Substitutions in a helical minibinder against a Nudix hydrolase domain

The surface this binder covers is a patch of strand, loop and helix that mixes aromatic and aliphatic side chains with charged ones, formed mostly by the two ends of the target chain. The target is a Nudix hydrolase domain-containing protein from Bacillota, possibly one domain of it. All structures here are computed, and each effect comes from comparing how a model rates the predicted interfaces, with nothing measured.

Target sequence: MKFWLLNHEATIEDLNKFKFSNKKIGVIAHIENNNGEILLQQRGIKSRDENGLYEYIGGKVDPEDSSFKDAIIREIKEEAGSDLKLEVSDSKGIYHCCKNNVNWIFVIYIVKYIEGEIKIMEPDKCQGYKFCKIDDALNSELVTESCKFLIESIRDNILCM

Starting binder: MTAEEIIREIQRVFRRVWELMERTEEEAARRGAGDPEAADRLFMELFEERDEPYEEERERLFAELRALR

Co-folded model of the target and the binder:
């Protein structure tokens, strides 16, 4: 499990340096509210893996996305509601994981939830959402290990450079 | 080491690995000129070998940080 820190906002050129076979490029969001709680998504029964576990909202970058920031905004609104008001920072973090022989390269965004109703827009893939305290997420057997690693790293300010 | 010193060291290691990746990509492109698939294979071979001690260092530093928490 590896991640990298950039001194600039991540670009497609940066991600193209990863020469993994069977590579997919995605975006994930660490979303916090004003109480310091993080928004986690519970994967649905029909998801291919990690059914019933909690993880970050995220998804694959589409060819039509004009930036990774636009991709994460699109993914959050498609999955959790079009009326959400969010504040998205620049991303300097890249995370690699391999799942089912797919090499995922994720751009990590830190997002502030401002307001709006969280909705289950994709019920086949998502059982629900919760805002949870960081310590509760880190101690939960229902949160994926990769998600806990990233939560811990952000809490420790490793990614806030 | 304090937790803050360990965190700064983790960040420093990750930045060094990015620099290593850039240098390795440049080398692989130069040596595999005219054959993109050969350049990609060479990059992966070189980077995997060169990153290994940094990966070990990162794993140790994370273990030290968790021991303090």
């Amino acid at each position: 499990m590896k991640f990298w820190l950039l001194n600039h906002e991540a670009t497609i050129e940066d991600l193209n340096k990863f020469k993994f076979s069977n590579k997919k490029i995605g975006v994930i969001a660490h979303i916090e509210n004003n109480n310091g709680e993080i928004l986690l998504q519970q994967r649905g029964i029909k998801s291919r893996d990690e059914n019933g576990l909690y993880e970050y909202i995220g998804g694959k970058v589409d060819p039509e996305d004009s930036s990774f920031k636009d991709a994460i905004i699109r993914e959050i609104k498609e999955e959790a509601g079009s009326d959400l008001k969010l504040e998205v920072s620049d991303s300097k973090g890249i995370y690699h994981c391999c799942k089912n022989n797919v090499n995922w390269i994720f751009v990590i965004y830190i997002v502030k939830y401002i307001e709006g109703e969280i909705k289950i827009m994709e019920p086949d893939k998502c059982q629900g959402y919760k805002f949870c305290k960081i310590d509760d997420a880190l101690n939960s057997e229902l949160v994926t290990e990769s998600c806990k690693f990233l939560i811990e790293s952000i809490r420790d300010n490793i990614l806030c450079m | 080491m304090t937790a803050e010193e360990i965190i700064r060291e983790i960040q420093r290691v990750f930045r060094r690995v990015w620099e290593l990746m850039e240098r390795t990509e440049e080398e692989a492109a130069r040596r595999g000129a005219g054959d993109p698939e050969a350049a990609d294979r060479l990059f992966m071979e070189l980077f995997e070998e060169r990153d290994e001690p940094y990966e070990e260092e990162r794993e140790r530093l994370f273990a030290e940080l968790r021991a303090l928490r």

The binder has two helices. The first lies against the target's F3, W4, L5, K17, F18 and I158, while the second reaches the target's K2, K19, F20 and E152. Each trial alters the template, meaning the best design so far, and is compared with it.

Trial 1, A29H, is predicted to strengthen binding greatly. The alanine, in the first helix, has no stable contact, and the histidine only grazes the target's K19. Nearby, however, the binder's E22 gains a salt bridge to target K17, and its E25 gains contact with target F18 and a hydrogen bond to the K19 backbone. The benefit may therefore be indirect, through better seating of this end of the helix. H29 enters the template.

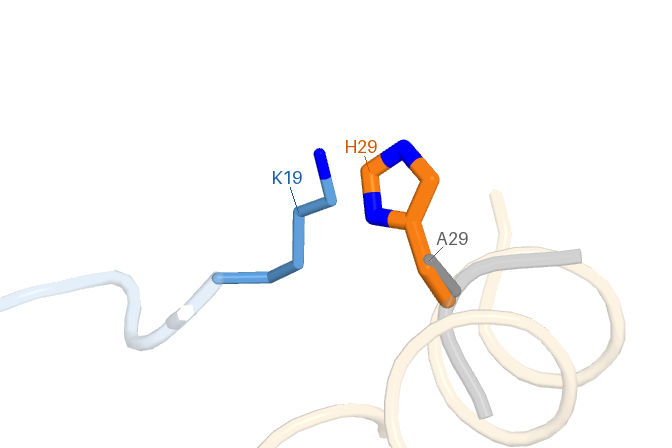
A29H near target K19, with the old side chain gray, the new one orange and target residues blue. The close-ups each come from a single predicted structure, whose polar contacts are dashed; the description keeps to bonds found in a majority of the models.

Trial 2 combines Q11R and M21I, both in the first helix, and is disfavored by the calculation. Glutamine 11 hydrogen-bonds to the backbone of the target's N157 and I158. Arginine keeps the N157 bond but trades I158 for M161. Isoleucine 21 touches target W4 and F18 just as methionine does. Losing I158 could matter, but the two substitutions cannot be separated.

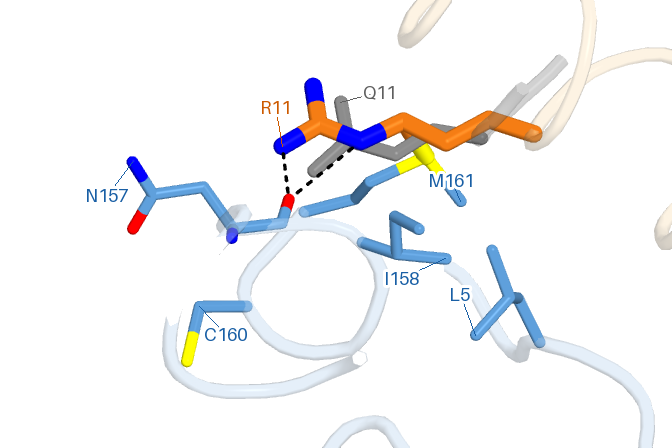
Q11R with target L5, N157, I158, C160 and M161.

In trial 3, E22Q with L65N is predicted to weaken binding. Neutral glutamine gives up the salt bridge to target K17 and hardly reaches it. In the second helix, asparagine 65 turns leucine's contact with target D156 into a hydrogen bond. The binder's E25 also loses its bond to the target K19 backbone, though it gains a salt bridge there. The new polar contacts apparently do not repay the losses.

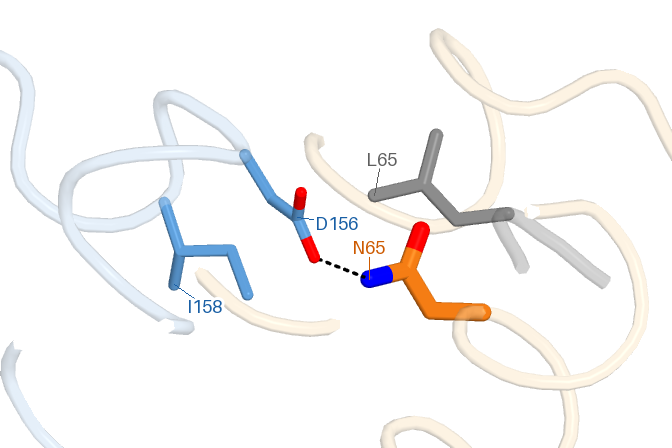
L65N with target D156 and I158.

Trial 4 pairs F14H with R66Y and is predicted to be strongly deleterious. In the template, phenylalanine 14 nestles among the target's F3, L5 and I158, and arginine 66 forms a salt bridge with target E152. The model cannot place the variant reliably. A more polar ring in a greasy site and a lost charge pair are both plausible causes.

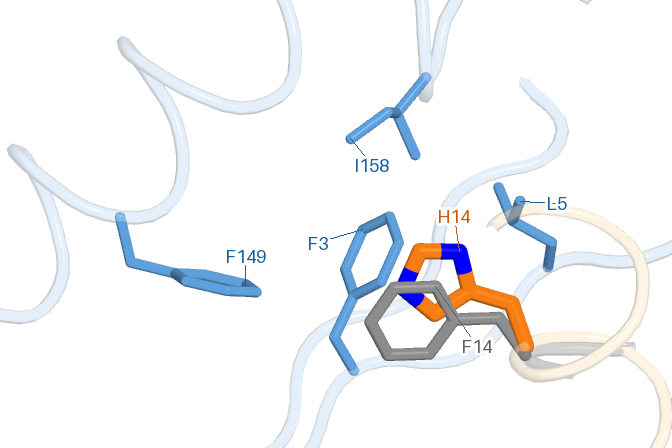
F14H overlaid on the template's pose, with target F3, L5, F149 and I158.

W18L and R66E, in trial 5, are heavily disfavored. Tryptophan 18 spans the target's W4, L6, D14, F18 and I94, and the smaller leucine no longer reaches D14 or I94. Glutamate 66 makes no lasting contact, as expected for an acid facing target E152. Either an underfilled site or the charge reversal could be responsible.

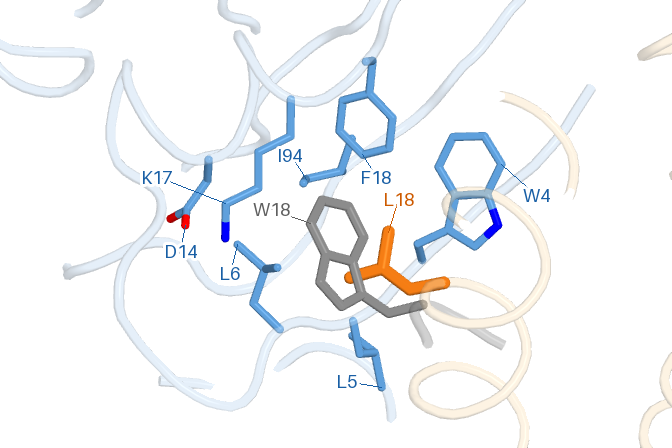
W18L with target W4, L6, D14, F18 and I94.

Trial 6, F14N with E25G, is predicted to be deleterious. Asparagine 14 retains only a faint touch on target L5, while glycine 25 gives up target F18 and the bond to the K19 backbone. The binder shifts, and its I7 and I10 leave target I158. Removing side chains from two separate points along the helix probably lets it slide.

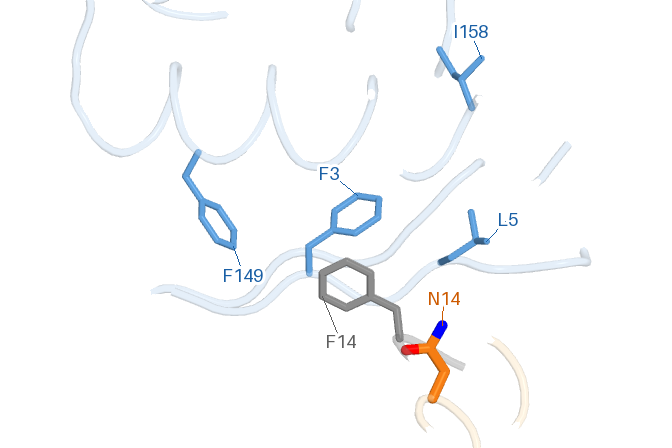
F14N with target F3, L5, F149 and I158.

For trial 7, E25R plus R69Y, the calculation predicts much weaker binding. Glutamate 25 lies against target K19, where arginine would put like charges together. The binder's terminal R69 pairs with target D156, although it is also close to R155, and tyrosine cannot form that salt bridge. No dependable pose emerges, so these explanations rest on the template alone.

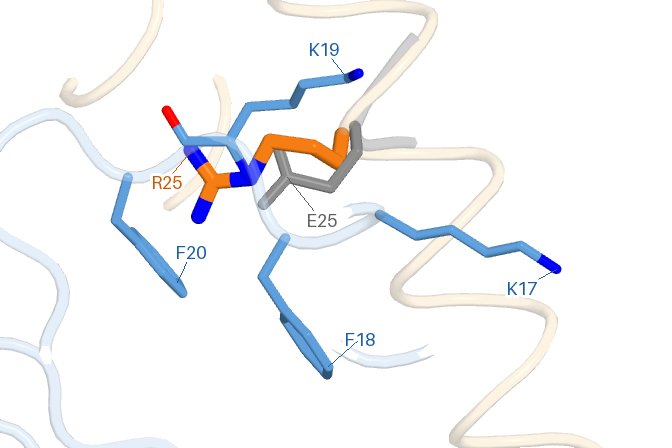
E25R overlaid on the template's pose, with target K17, F18, K19 and F20.

Trial 8 makes the single substitution D51I, which is strongly disfavored. Aspartate 51, in the second helix, forms a salt bridge with target K2, whereas isoleucine rests against target M1. The binder's E22 also loses some contact with target K17. This suggests that a charged side chain suits the position better than a hydrophobic one.

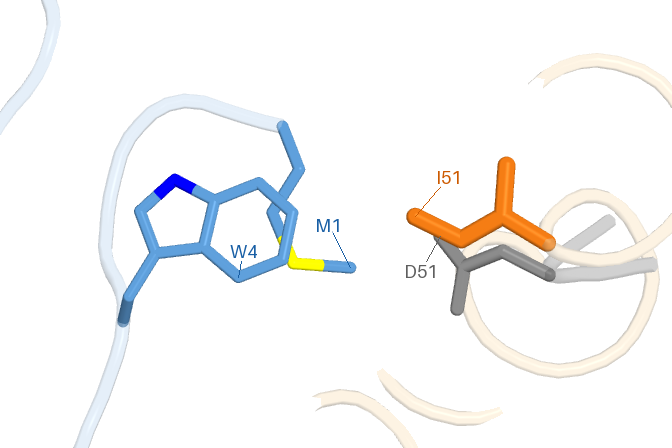
D51I with target M1 and W4.

Trial 9 brings E22N and F43L, together predicted to weaken binding. Asparagine 22, short and uncharged, only brushes target K17. Leucine 43 preserves phenylalanine's contact with target F20. As in trial 3, the lost salt bridge is a reasonable suspect, though neither trial isolates it.

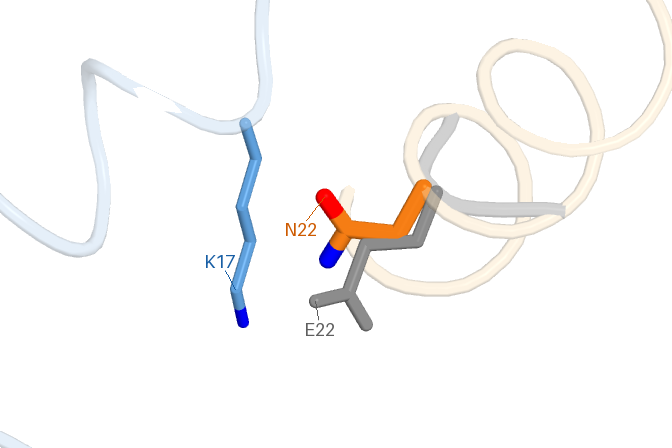
E22N with target K17.

In trial 10, R15K with P36V is predicted to be highly deleterious. Arginine 15 lies against target L5, and proline 36, in the second helix, skims target S21. Neither replacement holds a contact. The binder's F14 also loses target I158, and its E22 loses K17. Lysine keeps arginine's charge, so the reach and flat tip of arginine may be what counts, if the valine is not to blame.

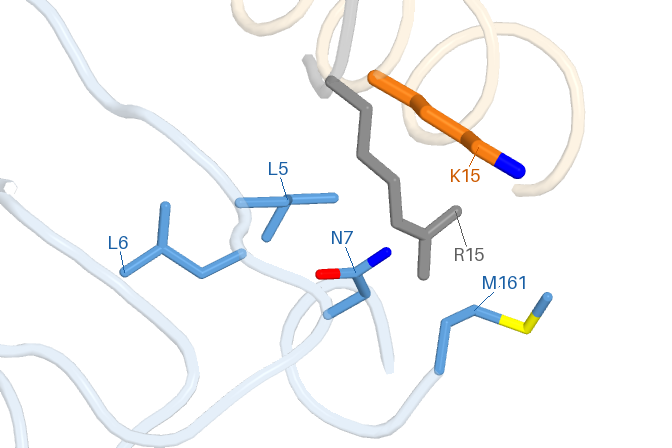
R15K with target L5, L6, N7 and M161.

Trial 11 is F14Q alone, and binding is predicted to weaken. Glutamine still touches the target's F3 and L5 and adds a hydrogen bond to the F3 backbone, but it loses I158. The binder's E22 salt bridge and E25 hydrogen bond disappear too. Together with the histidine and asparagine variants, this points to a site that prefers a large nonpolar ring.

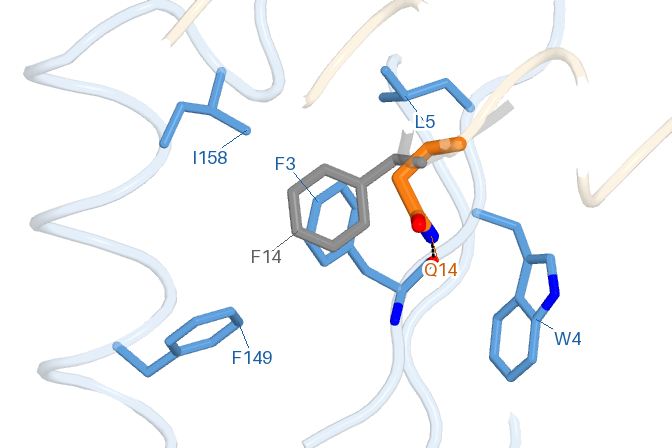
F14Q with target F3, W4, L5, F149 and I158.

Trial 12, I7V with W18F, is favored by the calculation. Valine 7 keeps isoleucine's contact with target I158. Phenylalanine 18 keeps the target's W4, L6 and F18, giving up D14 and I94 but gaining K17. The binder's R15 now reaches target L6, and its M21 reaches K17. Smaller side chains of the same character may let the helix settle closer. The binder's D51 loses its salt bridge here, so that bridge alone may not explain trial 8. Both substitutions are carried forward.

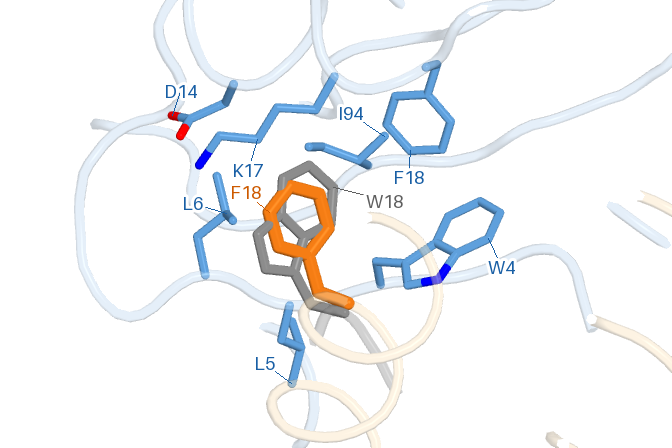
W18F with target W4, L5, L6, D14, K17, F18 and I94.

Q11R and R69E, in trial 13, are predicted to be deleterious. This time arginine 11 keeps all of glutamine's contacts and adds target M161, so losing I158 cannot be a general explanation for Q11R. Glutamate 69 swaps partners, pairing with target R155 while sitting near the like-charged D156. The contacts do not clearly explain the result.

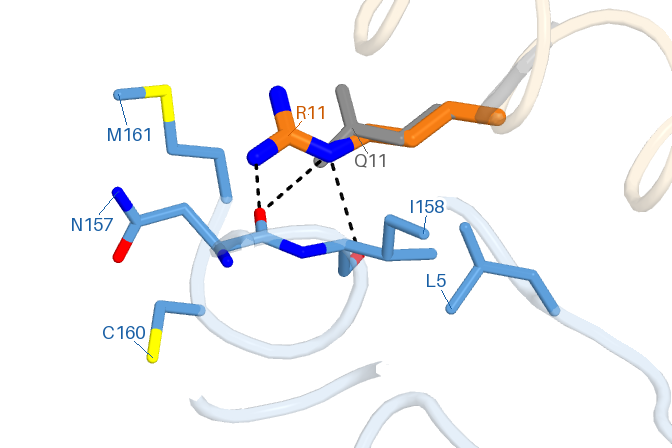
Q11R with target L5, N157, I158, C160 and M161.

Trial 14 introduces V17T and P36G and is predicted to strengthen binding. Where valine 17 leans on target W4, threonine's backbone now hydrogen-bonds to it. Glycine 36, like proline, only skims target S21. The binder's F14 gains contact with target W4 and a backbone-to-backbone hydrogen bond with L5, and the binder's F18 reaches target I94. The first helix seems to fit the strand more closely, though neither substitution can take sole credit. Both join the template.

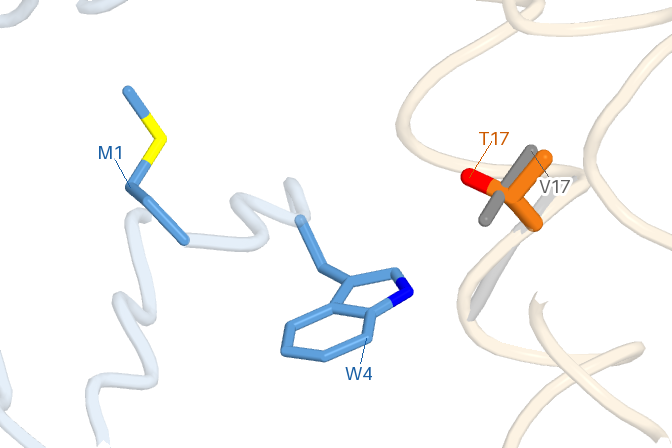
V17T with target M1 and W4.

With R15K and D40N, trial 15 is predicted to weaken binding sharply. Arginine 15 now runs along the target's L5, L6 and N7; lysine keeps only L5 and picks up M161. Aspartate 40 touches target F20 and hydrogen-bonds to the side chain and backbone of S21, while asparagine merely grazes K19. The binder's F14 also loses its backbone bond. Both substitutions look conservative, yet each removes specific contacts.

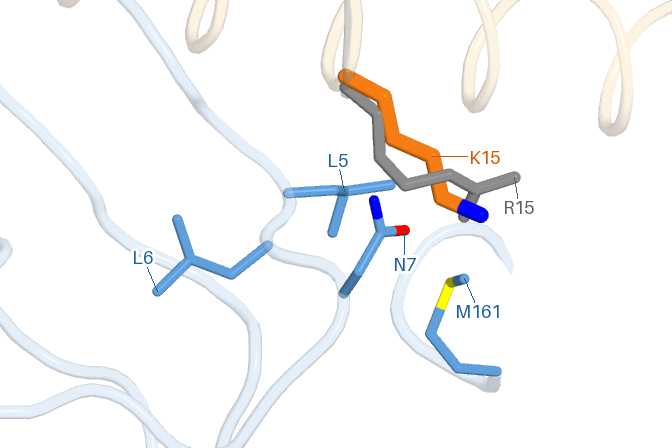
R15K with target L5, L6, N7 and M161.

Trial 16, V7L with F43Q, is strongly disfavored, and the model finds no trustworthy placement. In the template, valine 7 meets target I158 and phenylalanine 43 meets target F20. Leucine's different branching may fit poorly, or polar glutamine may be a poor partner for an aromatic ring.

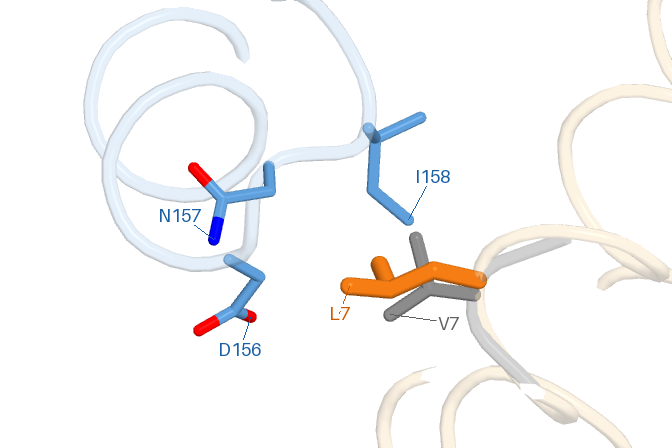
V7L overlaid on the template's pose, with target D156, N157 and I158.

In trial 17, I10Q by itself is predicted to weaken binding greatly. Isoleucine 10 helps the binder's V7, F14 and F62 surround target I158. With glutamine, the position of the binder becomes uncertain. An amide probably disrupts this hydrophobic cluster, and perhaps the fit between the binder's own helices.

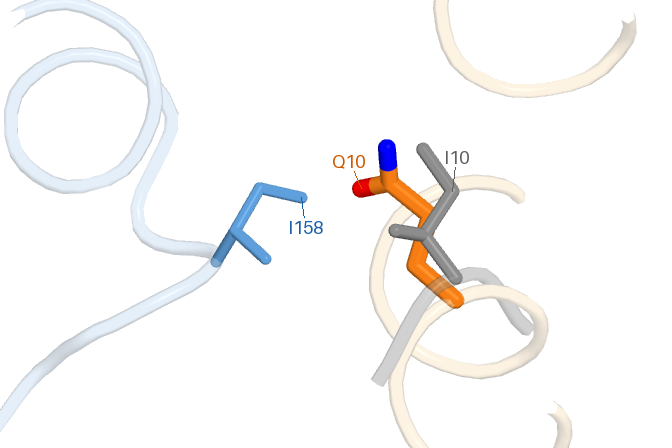
I10Q overlaid on the template's pose, with target I158.

Trial 18 couples F18Y with E25L and is predicted to be very deleterious. Tyrosine 18 keeps the target's W4 and F18 but loses L6, D14, K17 and I94. Leucine 25 adds contact with target F20 but lacks the hydrogen bond to the K19 backbone. The binder's F14 also loses its backbone bond to target L5. The added hydroxyl may fit badly, although the missing glutamate could matter as much.

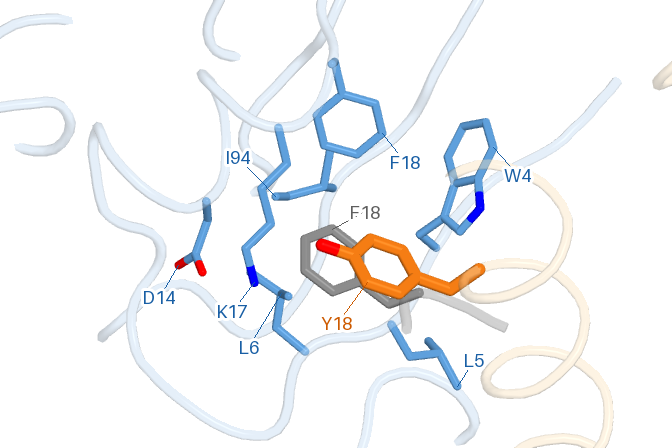
F18Y with target W4, L6, D14, K17, F18 and I94.

The best design overall is the template from trial 14, carrying I7V, V17T, W18F, A29H and P36G. Its interface is modelled with confidence, and it is predicted to bind much more strongly than the starting design.

Final binder: MTAEEIVREIQRVFRRTFELMERTEEEAHRRGAGDGEAADRLFMELFEERDEPYEEERERLFAELRALR

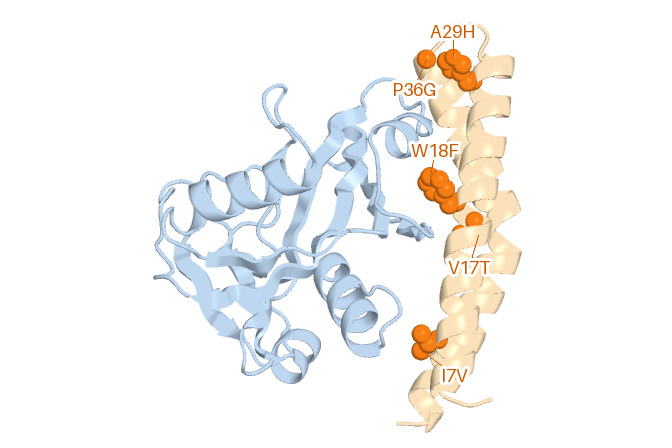
The final complex, with the target pale blue, the binder pale orange and the substituted side chains as orange spheres.

For this target, the predictions favor a first helix that presents nonpolar side chains to the strand around W4 and to I158. On the binder, that means valine at 7, isoleucine at 10 and phenylalanine at 14 and 18, supported by Q11, R15 and T17. The second helix adds hydrophobic contact with target F20 through F43 and M44.

Around this core, the predictions favor acidic binder residues at 22, 25 and 51, facing target K17, K19 and K2, and aspartate at 40 for target S21. They also favor histidine at 29 and arginines at 66 and 69 near target E152 and D156. The clearest things to avoid, each tested alone, are glutamine at 10 or 14 and isoleucine at 51. Leucine or tyrosine at 18, lysine at 15 and removal of the surrounding charges are also disfavored, but only in paired substitutions, so their individual costs remain uncertain.